A lysine on a loop of the target, a YprB ribonuclease H-like domain-containing protein from the Patescibacteria group, stood out in the binding site, where it met two acidic side chains and an aromatic ring of a 63-residue minibinder. All structures and binding outcomes described here were computed predictions, not assay measurements.

Target sequence: MAGKEVVLDIETANTFQEVGAYDHSKLVISVIGCYFYETDEYKAYETHELADLWPRLERCDRIIGYNTKGFDLPVMNNYYPGNFLTFSNLDIMEEIERSLGHRLKLDDVASACLGYGKTGHGLQAVEWWKQGKKDEVKKYCLDDVRVTKELYEYGLKYQALAYADRLGGRKGIPVDFVHKAAEKATINLTMPF

Starting binder sequence: MVKLILKDPSPDFKELFEKDPDIHESVKKYGGSFEVSEDIIFYFDTEEDAYGFLDFLIIYFFK

The predicted pose of the binder on its target:
């Protein structure tokens, strides 16, 4: 299946309102949650553990998430000397927008595709972190990673996602989550002679 | 006054914002208003309120 792909989601310790700017460089990560297909492992990382995460992301085939290009990756860049936006990425919300012409809530898509949605939201996780409830933040983060992973697998399987429109009809969202770079990879070896 | 502008949204996106009760509740929470025309424009009295609404959209509503 996805080989070395990684599904991830972050939680922050603060908000744009608290820092007084729409500026990802001022946000502080509390937790990065990951699912690694290579090892079939869920793991949550606090900021002091990120040095263990970076090599795994550098070796992965693709980062998978929901609005990761608009939020998670810019915030993660605060802790990394490179730029995660240059990595191979699948942003499910971007693919939905490309297909429909607009964005959807993760919860709406997950509910329609999987029969269940999210159990909380990121602003609650900010409050939990401030209260020292680190285990709750990690559990919430990994639950979102699981929802995102299952949504990715749904889109791979059916080549579509679904959502319920405001009139109650179920609509399809054609998507193509197949990793194109792996299909088009070319190995060019120059023989030294 | 602070404006947040969502430029050239699709008709379906306009309908989402016009009819989603969580959007309306959040705009009211931050003391703002919004209008849907060619663009979607949100109005807030302060930058602090506007950033609070952005937290809602980015961290809560879509994620």
């Amino acid at each position: 299946m996805a080989g070395k792909e990684v599904v991830l989601d972050i939680e922050t310790a603060n908000t744009f309102q608290e820092v007084g700017a729409y500026d990802h460089s001022k946000l502080v990560i509390s937790v990065i949650g990951c699912y690694f297909y290579e090892t079939d492992e869920y793991k949550a990382y606090e900021t002091h553990e990120l040095a263990d995460l970076w090599p795994r992301l550098e070796r992965c085939d693709r980062i998978i998430g929901y609005n990761t290009k608009g939020f998670d990756l810019p915030v993660m860049n605060n802790y990394y000397p490179g730029n995660f936006l240059t990595f191979s990425n699948l942003d499910i919300m971007e693919e939905i927008e490309r297909s429909l012409g607009h964005r959807l809530k993760l919860d709406d898509v997950a509910s329609a595709c999987l029969g269940y949605g999210k159990t909380g939201h990121g602003l609650q996780a900010v409050e939990w972190w401030k209260q020292g409830k680190k285990d709750e933040v990690k559990k919430y983060c990994l639950d979102d990673v699981r929802v995102t992973k299952e949504l990715y697998e749904y889109g791979l399987k059916y080549q579509a996602l679904a959502y319920a429109d405001r009139l109650g009809g179920r609509k399809g969202i054609p998507v193509d989550f197949v990793h194109k770079a792996a299909e088009k990879a070319t190995i060019n070896l120059t023989m030294p002679f | 006054m602070v404006k947040l502008i969502l430029k050239d949204p699709s008709p379906d996106f306009k309908e989402l914002f016009e009819k989603d009760p969580d959007i309306h509740e959040s705009v009211k929470k931050y003391g703002g208003s919004f209008e849907v025309s060619e663009d979607i424009i949100f109005y807030f009295d302060t930058e602090e309120d506007a950033y609070g609404f952005l937290d809602f959209l980015i961290i809560y509503f879509f994620k």

That lysine, target Lys105, paired with binder Asp20 and Asp22 and lay against binder Phe61. Most other contacts came from the binder's third helix, which ran from target Phe16, Gln17 and Tyr22 past Phe71 to Met93 and Leu104. Each design was made from the best one so far, termed the template.

The Phe56Asp/Ile58Val/Tyr60Trp variant was predicted to keep roughly the affinity of the starting binder. Within the third helix, Asp56 gained a hydrogen bond to target His121, Val58 added target Phe16 to its contacts, and Trp60 left target His121 and Leu123 for Lys105. Packing lost elsewhere, including that of binder Phe62 on target Met93, may have offset the gains. The template was unchanged.

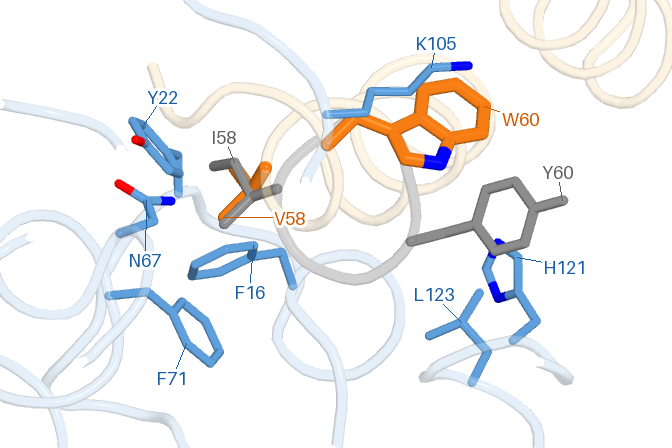
Ile58Val and Tyr60Trp, with old side chains gray, new ones orange, and target residues including Phe16, Lys105 and His121 blue. In every panel, a dashed line is a polar contact in that particular model; the description keeps to bonds found in a majority of the models.

For Phe13Ile/Leu16Met/Tyr60Pro, the computed verdict was a large loss. The complex could not be modelled reliably, leaving the new contacts unknown. In the template, Phe13 of the first helix rested on target His102 and Arg103, while Leu16 was peripheral. Proline lacks an amide hydrogen and may have distorted the third helix.

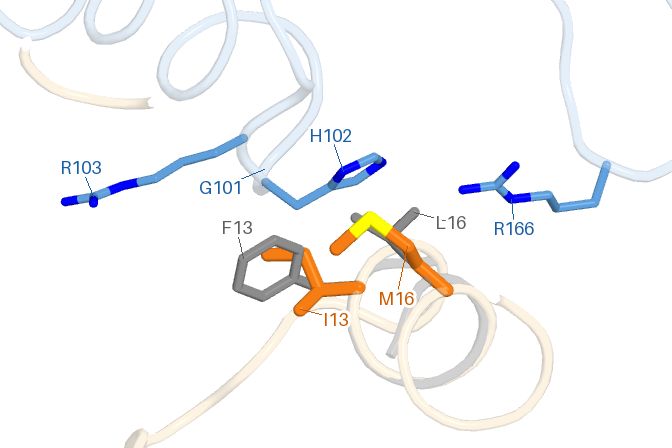
Phe13Ile and Leu16Met, superposed on the template's pose, beside target His102, Arg103 and Arg166.

Tyr51Phe/Ile58Val/Lys63Leu lowered predicted affinity. Phe51 kept all the tyrosine's contacts, whereas Val58 lost target Tyr22. The binder's terminal Lys63 had formed salt bridges with target Asp9 and Asp72, which uncharged leucine could not replace, although it lay against target Tyr66 and Phe71. Leaving these acids without their partner was a likely cost.

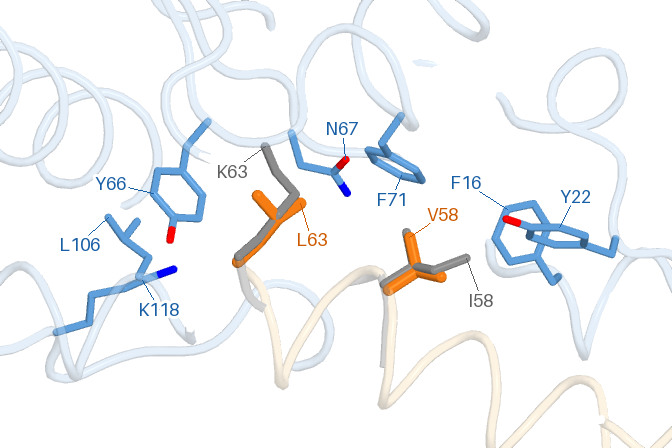
Lys63Leu and Ile58Val with target Tyr22, Tyr66, Phe71 and Lys118.

Calculations indicated that Phe56Leu/Tyr60Phe/Phe61Arg strongly disfavored complex formation. No dependable binding mode emerged for these third-helix replacements. Binder Phe61 had lain against target Lys105, so arginine may have brought like charges together, but its effect was not separable from the other two.

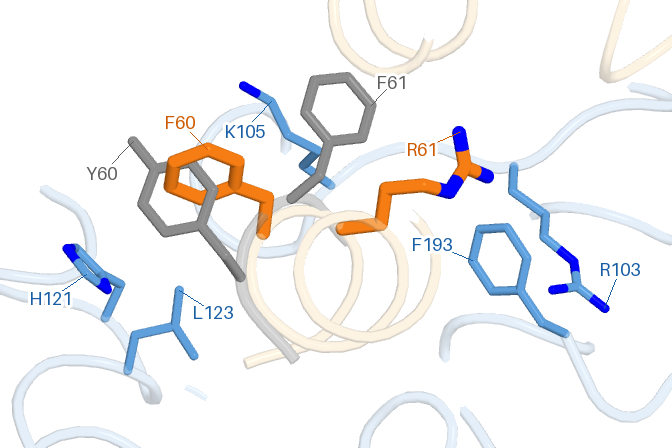
Phe61Arg and Tyr60Phe near target Arg103, Lys105, His121 and Leu123.

Modelled binding strength for Asp55Asn/Tyr60Ile/Phe62Tyr appeared far lower than for the template, and the binder's placement was uncertain. Binder Asp55 had hydrogen-bonded to target Thr15 and the backbone of Phe16 and Gln17. A carboxylate suits the exposed amides at the start of a helix, and neutral asparagine probably served less well.

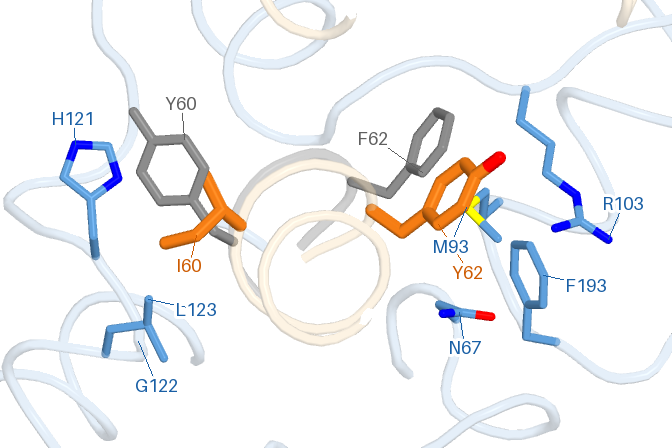
Phe62Tyr and Tyr60Ile with target Asn67, Met93, Arg103 and His121.

The Phe13Glu/Glu48Ser/Phe62Tyr variant was predicted to gain affinity and became the template. Ser48, early in the third helix, kept a backbone hydrogen bond to target Gln17 and added one through its side chain. Tyr62 retained the phenylalanine's contacts with target Met93, Arg103, Leu104 and Leu106, while Glu13 kept target His102 but lost Arg103. The added hydrogen bond may have helped, and Tyr62 alone now seemed unlikely to explain the preceding loss.

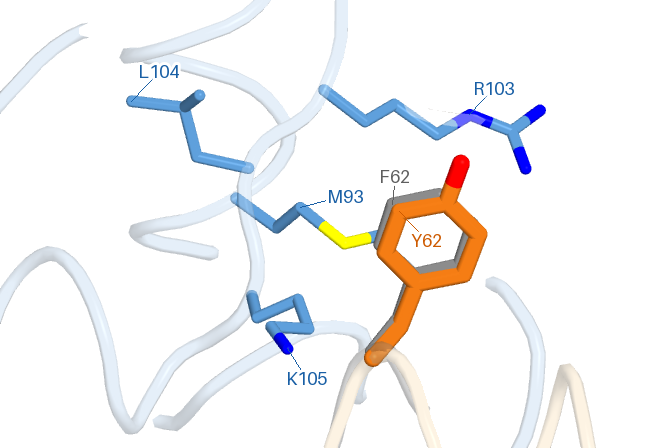
Phe62Tyr among target Met93, Arg103, Leu104 and Lys105.

Evaluation of Tyr30Ser/Gly52Ala/Asp55Val returned a large predicted loss, with no trustworthy model of the complex. Binder Tyr30 and Gly52 had only grazed target Gln17. Valine could make none of the side-chain hydrogen bonds of binder Asp55, making it the likeliest cause, although the other replacements might have disturbed the binder's fold.

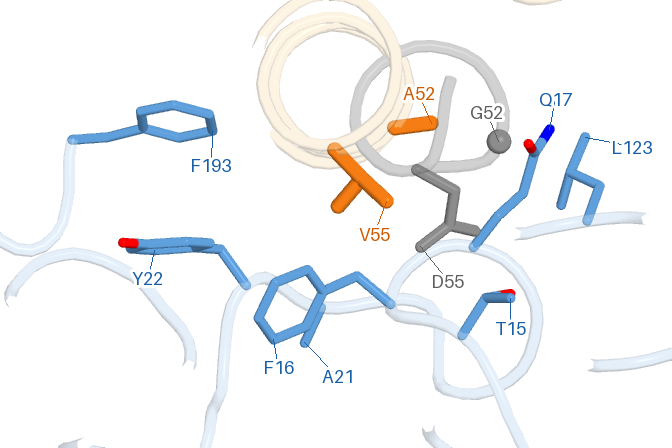
Asp55Val and Gly52Ala beside target Thr15, Phe16 and Gln17.

Lys3Glu/Ser48Asp/Tyr62Phe reduced the expected affinity. Position 3, in the binder's first strand, made no lasting target contact, and Asp48 preserved the hydrogen bonds to target Gln17. Phe62 packed as tyrosine had but lost the backbone hydrogen bond to target Leu106, suggesting that the helix end was less well seated.

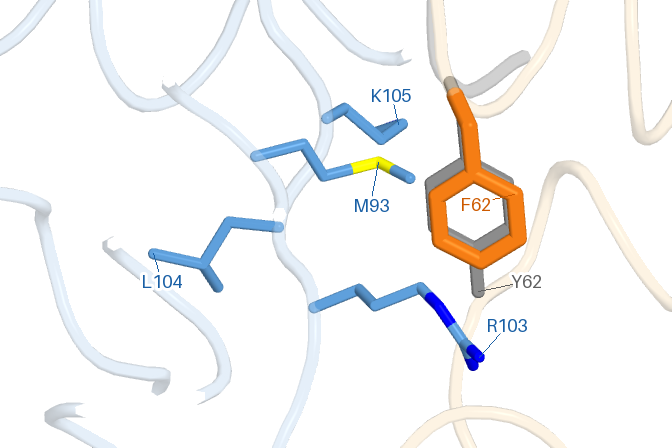
Tyr62Phe with target Met93, Arg103, Leu104 and Lys105.

In the calculations, Ser10Asn/Lys19Glu/Ile59Leu favored complex formation, and all three replacements were carried forward. Asn10, in a binder loop, stayed against target His102 and added hydrogen bonds to the backbone of Leu100 and Gly101. Leu59 kept the isoleucine's packing on target Phe71, Gly122 and Leu123 and gained a main-chain hydrogen bond with Gly122. Glu19 hardly reached target Arg166, though the charge reversal may have suited it.

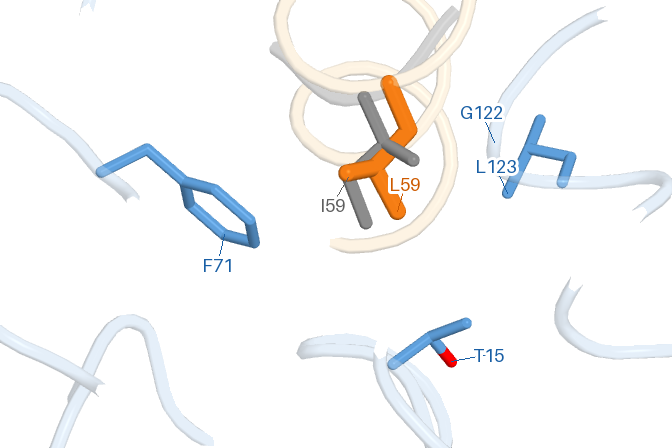
Ile59Leu among target Thr15, Phe71, Gly122 and Leu123.

Predicted binding for Ile41Thr/Phe56Asp/Phe61Trp was stronger than for the template, which this design replaced. Trp61 still lay against target Lys105 and now made a main-chain hydrogen bond with Leu106. Nearby, binder Leu59 reached target Thr15, binder Tyr62 reached target Asn67, and the backbone of binder Tyr60 bonded to target Lys118, although some packing on target His102 and Gly122 disappeared. With Thr41 away from the interface and Asp56 at its margin, tryptophan was a plausible but unproven source of the gain.

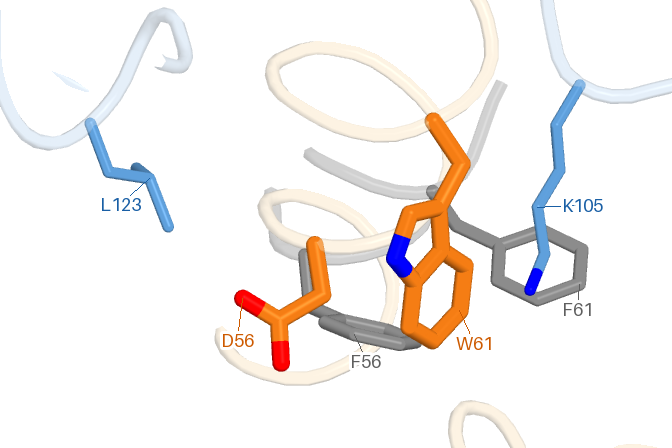
Phe61Trp and Phe56Asp with target Lys105 and Leu123.

The Asn10Pro/Glu19Thr/Asp22Tyr variant was predicted to lose much affinity. Pro10 touched target His102 but gave up the hydrogen bond to Leu100, and Thr19 stayed against target Arg166. Tyr22, in the binder's second helix, lost the aspartate's salt bridge to target Lys105 and found no stable partner. These polar losses probably contributed, along with broken backbone bonds to target Lys118 and Gly122.

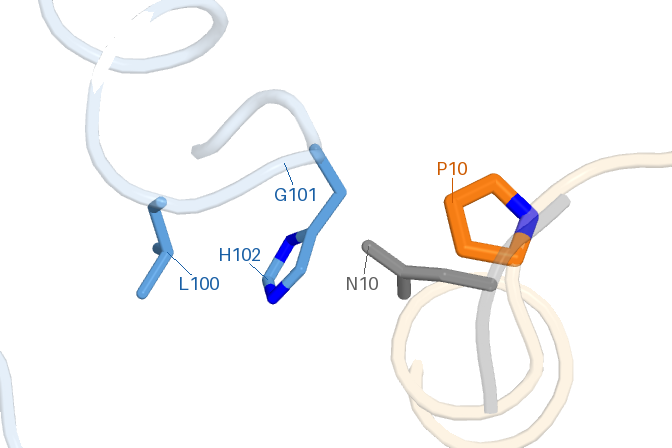
Asn10Pro beside target Leu100, Gly101 and His102.

For Glu19Ala/Asp55Asn/Tyr60Ile, the modelled result was a large loss. Asn55 kept a hydrogen bond to the backbone of target Phe16 but lost those to Thr15 and Gln17, consistent with a preference for a carboxylate there. Ala19 no longer reached target Arg166, and Ile60 stayed on target His121 without the backbone bond to Lys118.

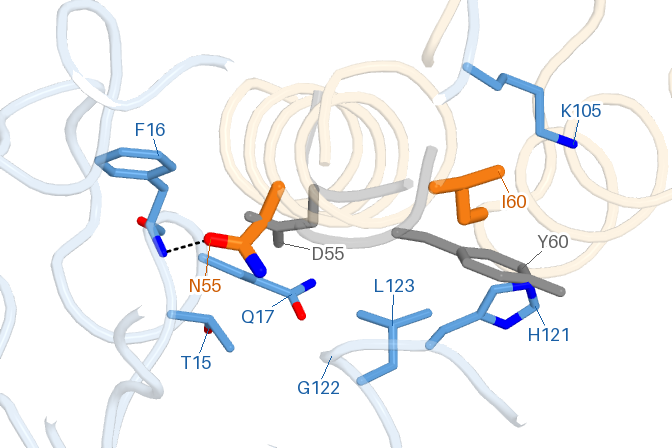
Asp55Asn and Tyr60Ile with target Thr15, Phe16, Gln17 and His121.

Asp22Glu/Tyr62Val/Lys63Phe sharply lowered computed affinity. Glu22 preserved the salt bridge to target Lys105, which pointed to the binder's C-terminus as the cause. Where tyrosine had spanned target Asn67, Met93 and Arg103 through Lys105, the small Val62 touched only Arg103. Phe63 forfeited the salt bridges to target Asp9 and Asp72 and the packing on Phe71.

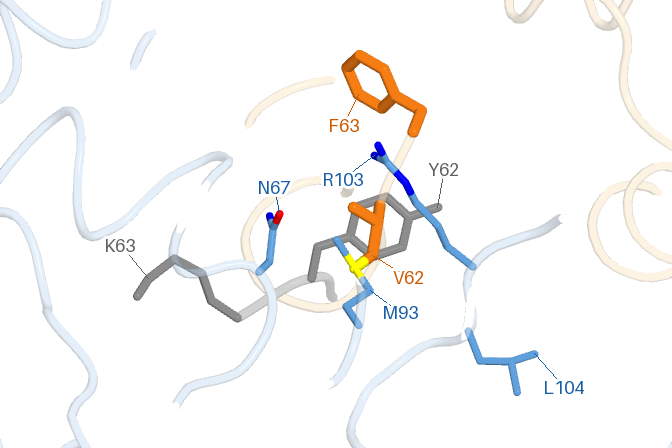
Tyr62Val and Lys63Phe, with the template superposed on the new pose, near target Asn67, Met93, Arg103 and Leu104.

Calculations indicated that Tyr30Trp/Trp61Tyr/Lys63Arg disfavored complex formation. Yet Tyr61 and Arg63 reproduced their predecessors' contacts, including the salt bridges, and Trp30 gained packing on target Gln17. These contacts did not explain the result, although binder Leu59 lost target Thr15 and binder Tyr60 lost its bond to target Lys118.

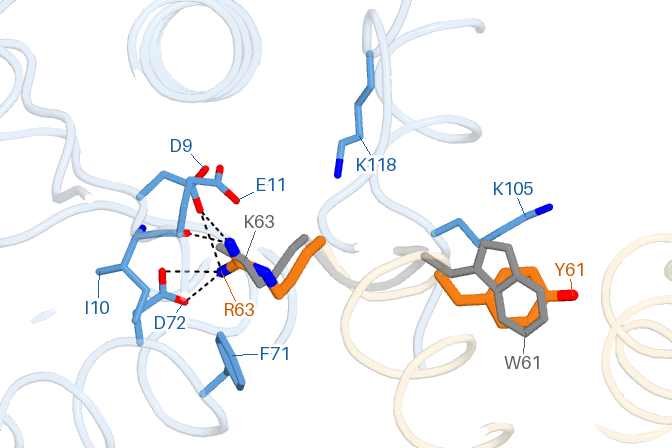
Lys63Arg and Trp61Tyr with target Asp9, Phe71, Asp72 and Lys105.

Binding strength for Glu13Gln/Asp56Pro/Tyr62Phe was modelled as far below that of the template. Gln13 stayed on target His102, while Phe62 lost target Asn67. Pro56 remained marginal to the interface, but a proline in mid-helix could have displaced its neighbors. Accordingly, binder Leu54 left target Tyr22, and binder Leu59 lost its bond with target Gly122.

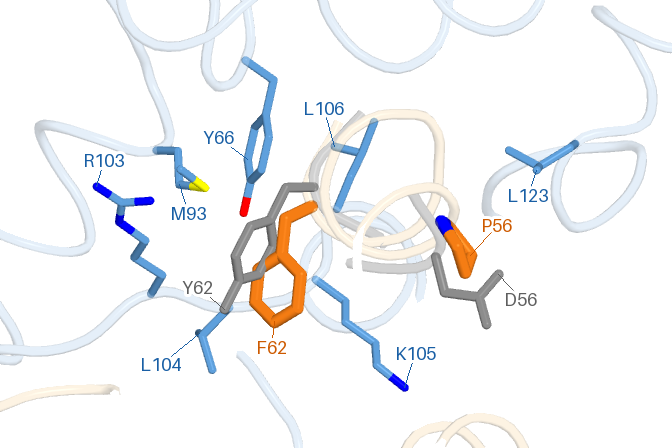
Tyr62Phe and Asp56Pro near target Met93, Arg103, Leu104 and Leu123.

The Glu13Asn/Asp20His/Ser48Leu variant was expected to lose considerable affinity. Asn13 added a hydrogen bond to target His102, but His20, in a binder loop, exchanged the salt bridge with target Lys105 for a hydrogen bond to Asp108. Leu48 could not supply the serine's side-chain bond to target Gln17. The new bonds apparently did not make up for those lost.

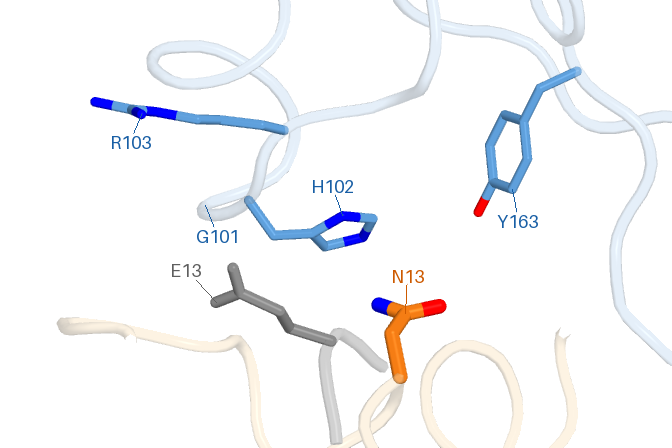
Glu13Asn beside target Gly101, His102 and Arg103.

The computed verdict on Asp20Asn/Ser48Glu/Tyr62Phe was a large loss. Asn20, similar to aspartate in size but neutral, no longer held target Lys105, suggesting that the charge mattered. The other two replacements restored starting residues, with Glu48 losing the side-chain hydrogen bond to target Gln17 and Phe62 losing contact with target Asn67 and Lys105.

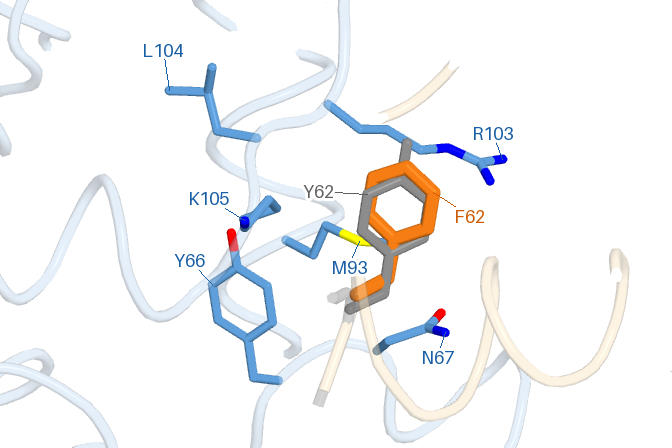
Tyr62Phe among target Asn67, Met93, Arg103 and Lys105.

Asp22Arg/Asp49Tyr/Ile58Leu greatly reduced predicted affinity. Arg22 paired with target Asp108 but placed a positive charge beside target Lys105, which lost its salt bridges to both binder positions 20 and 22. Leu58 kept target Phe16 and Tyr22 but lost Phe71, and Tyr49 remained peripheral. Repulsion and poorer packing may both have contributed.

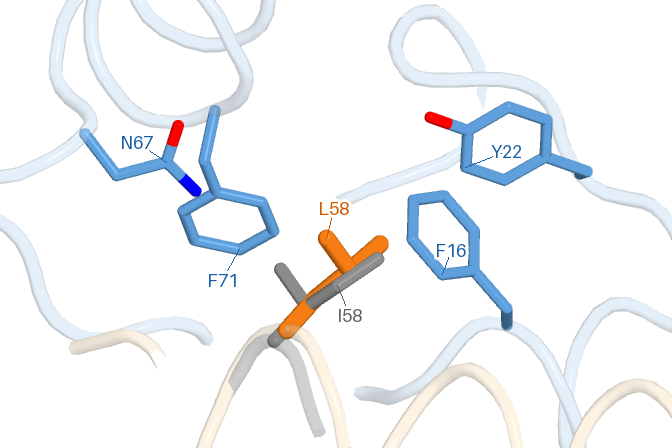
Ile58Leu with target Phe16, Tyr22, Asn67 and Phe71.

The best design overall combined Phe13Glu/Glu48Ser/Phe62Tyr, Ser10Asn/Lys19Glu/Ile59Leu and Ile41Thr/Phe56Asp/Phe61Trp. It was predicted to bind far better than the starting binder, and its interface was modelled with confidence.

Final binder sequence: MVKLILKDPNPDEKELFEEDPDIHESVKKYGGSFEVSEDITFYFDTESDAYGFLDDLILYWYK

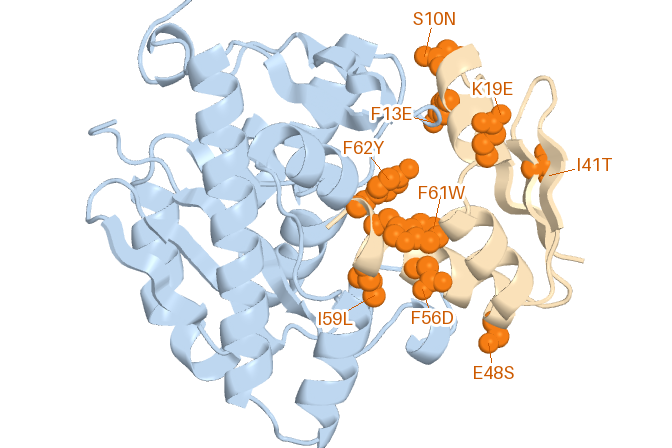
The whole final complex, with the target pale blue, the binder pale orange, and side chains that differ from the start as orange spheres.

Because replacements always came in groups, preferences at single positions remained inferences. The predictions favored an unbroken third helix presenting Tyr51, Leu54, Ile58 and Leu59 to the hydrophobic surface of target Phe16, Tyr22, Phe71 and Leu123. Toward one end, they favored binder Ser48 and Asp55 for hydrogen bonding to target Thr15 through Gln17. At the other, they favored aromatic residues at binder positions 60 to 62, best as Tyr60, Trp61 and Tyr62, followed by Lys63 to pair with target Asp9 and Asp72. Outside that helix, they favored acids at binder positions 20 and 22 around target Lys105, and a hydrogen-bond donor such as Asn10 for the backbone of target Leu100. They disfavored designs that put proline in the third helix, removed the charge at binder position 20, 22, 55 or 63, shrank position 62, or set arginine beside target Lys105.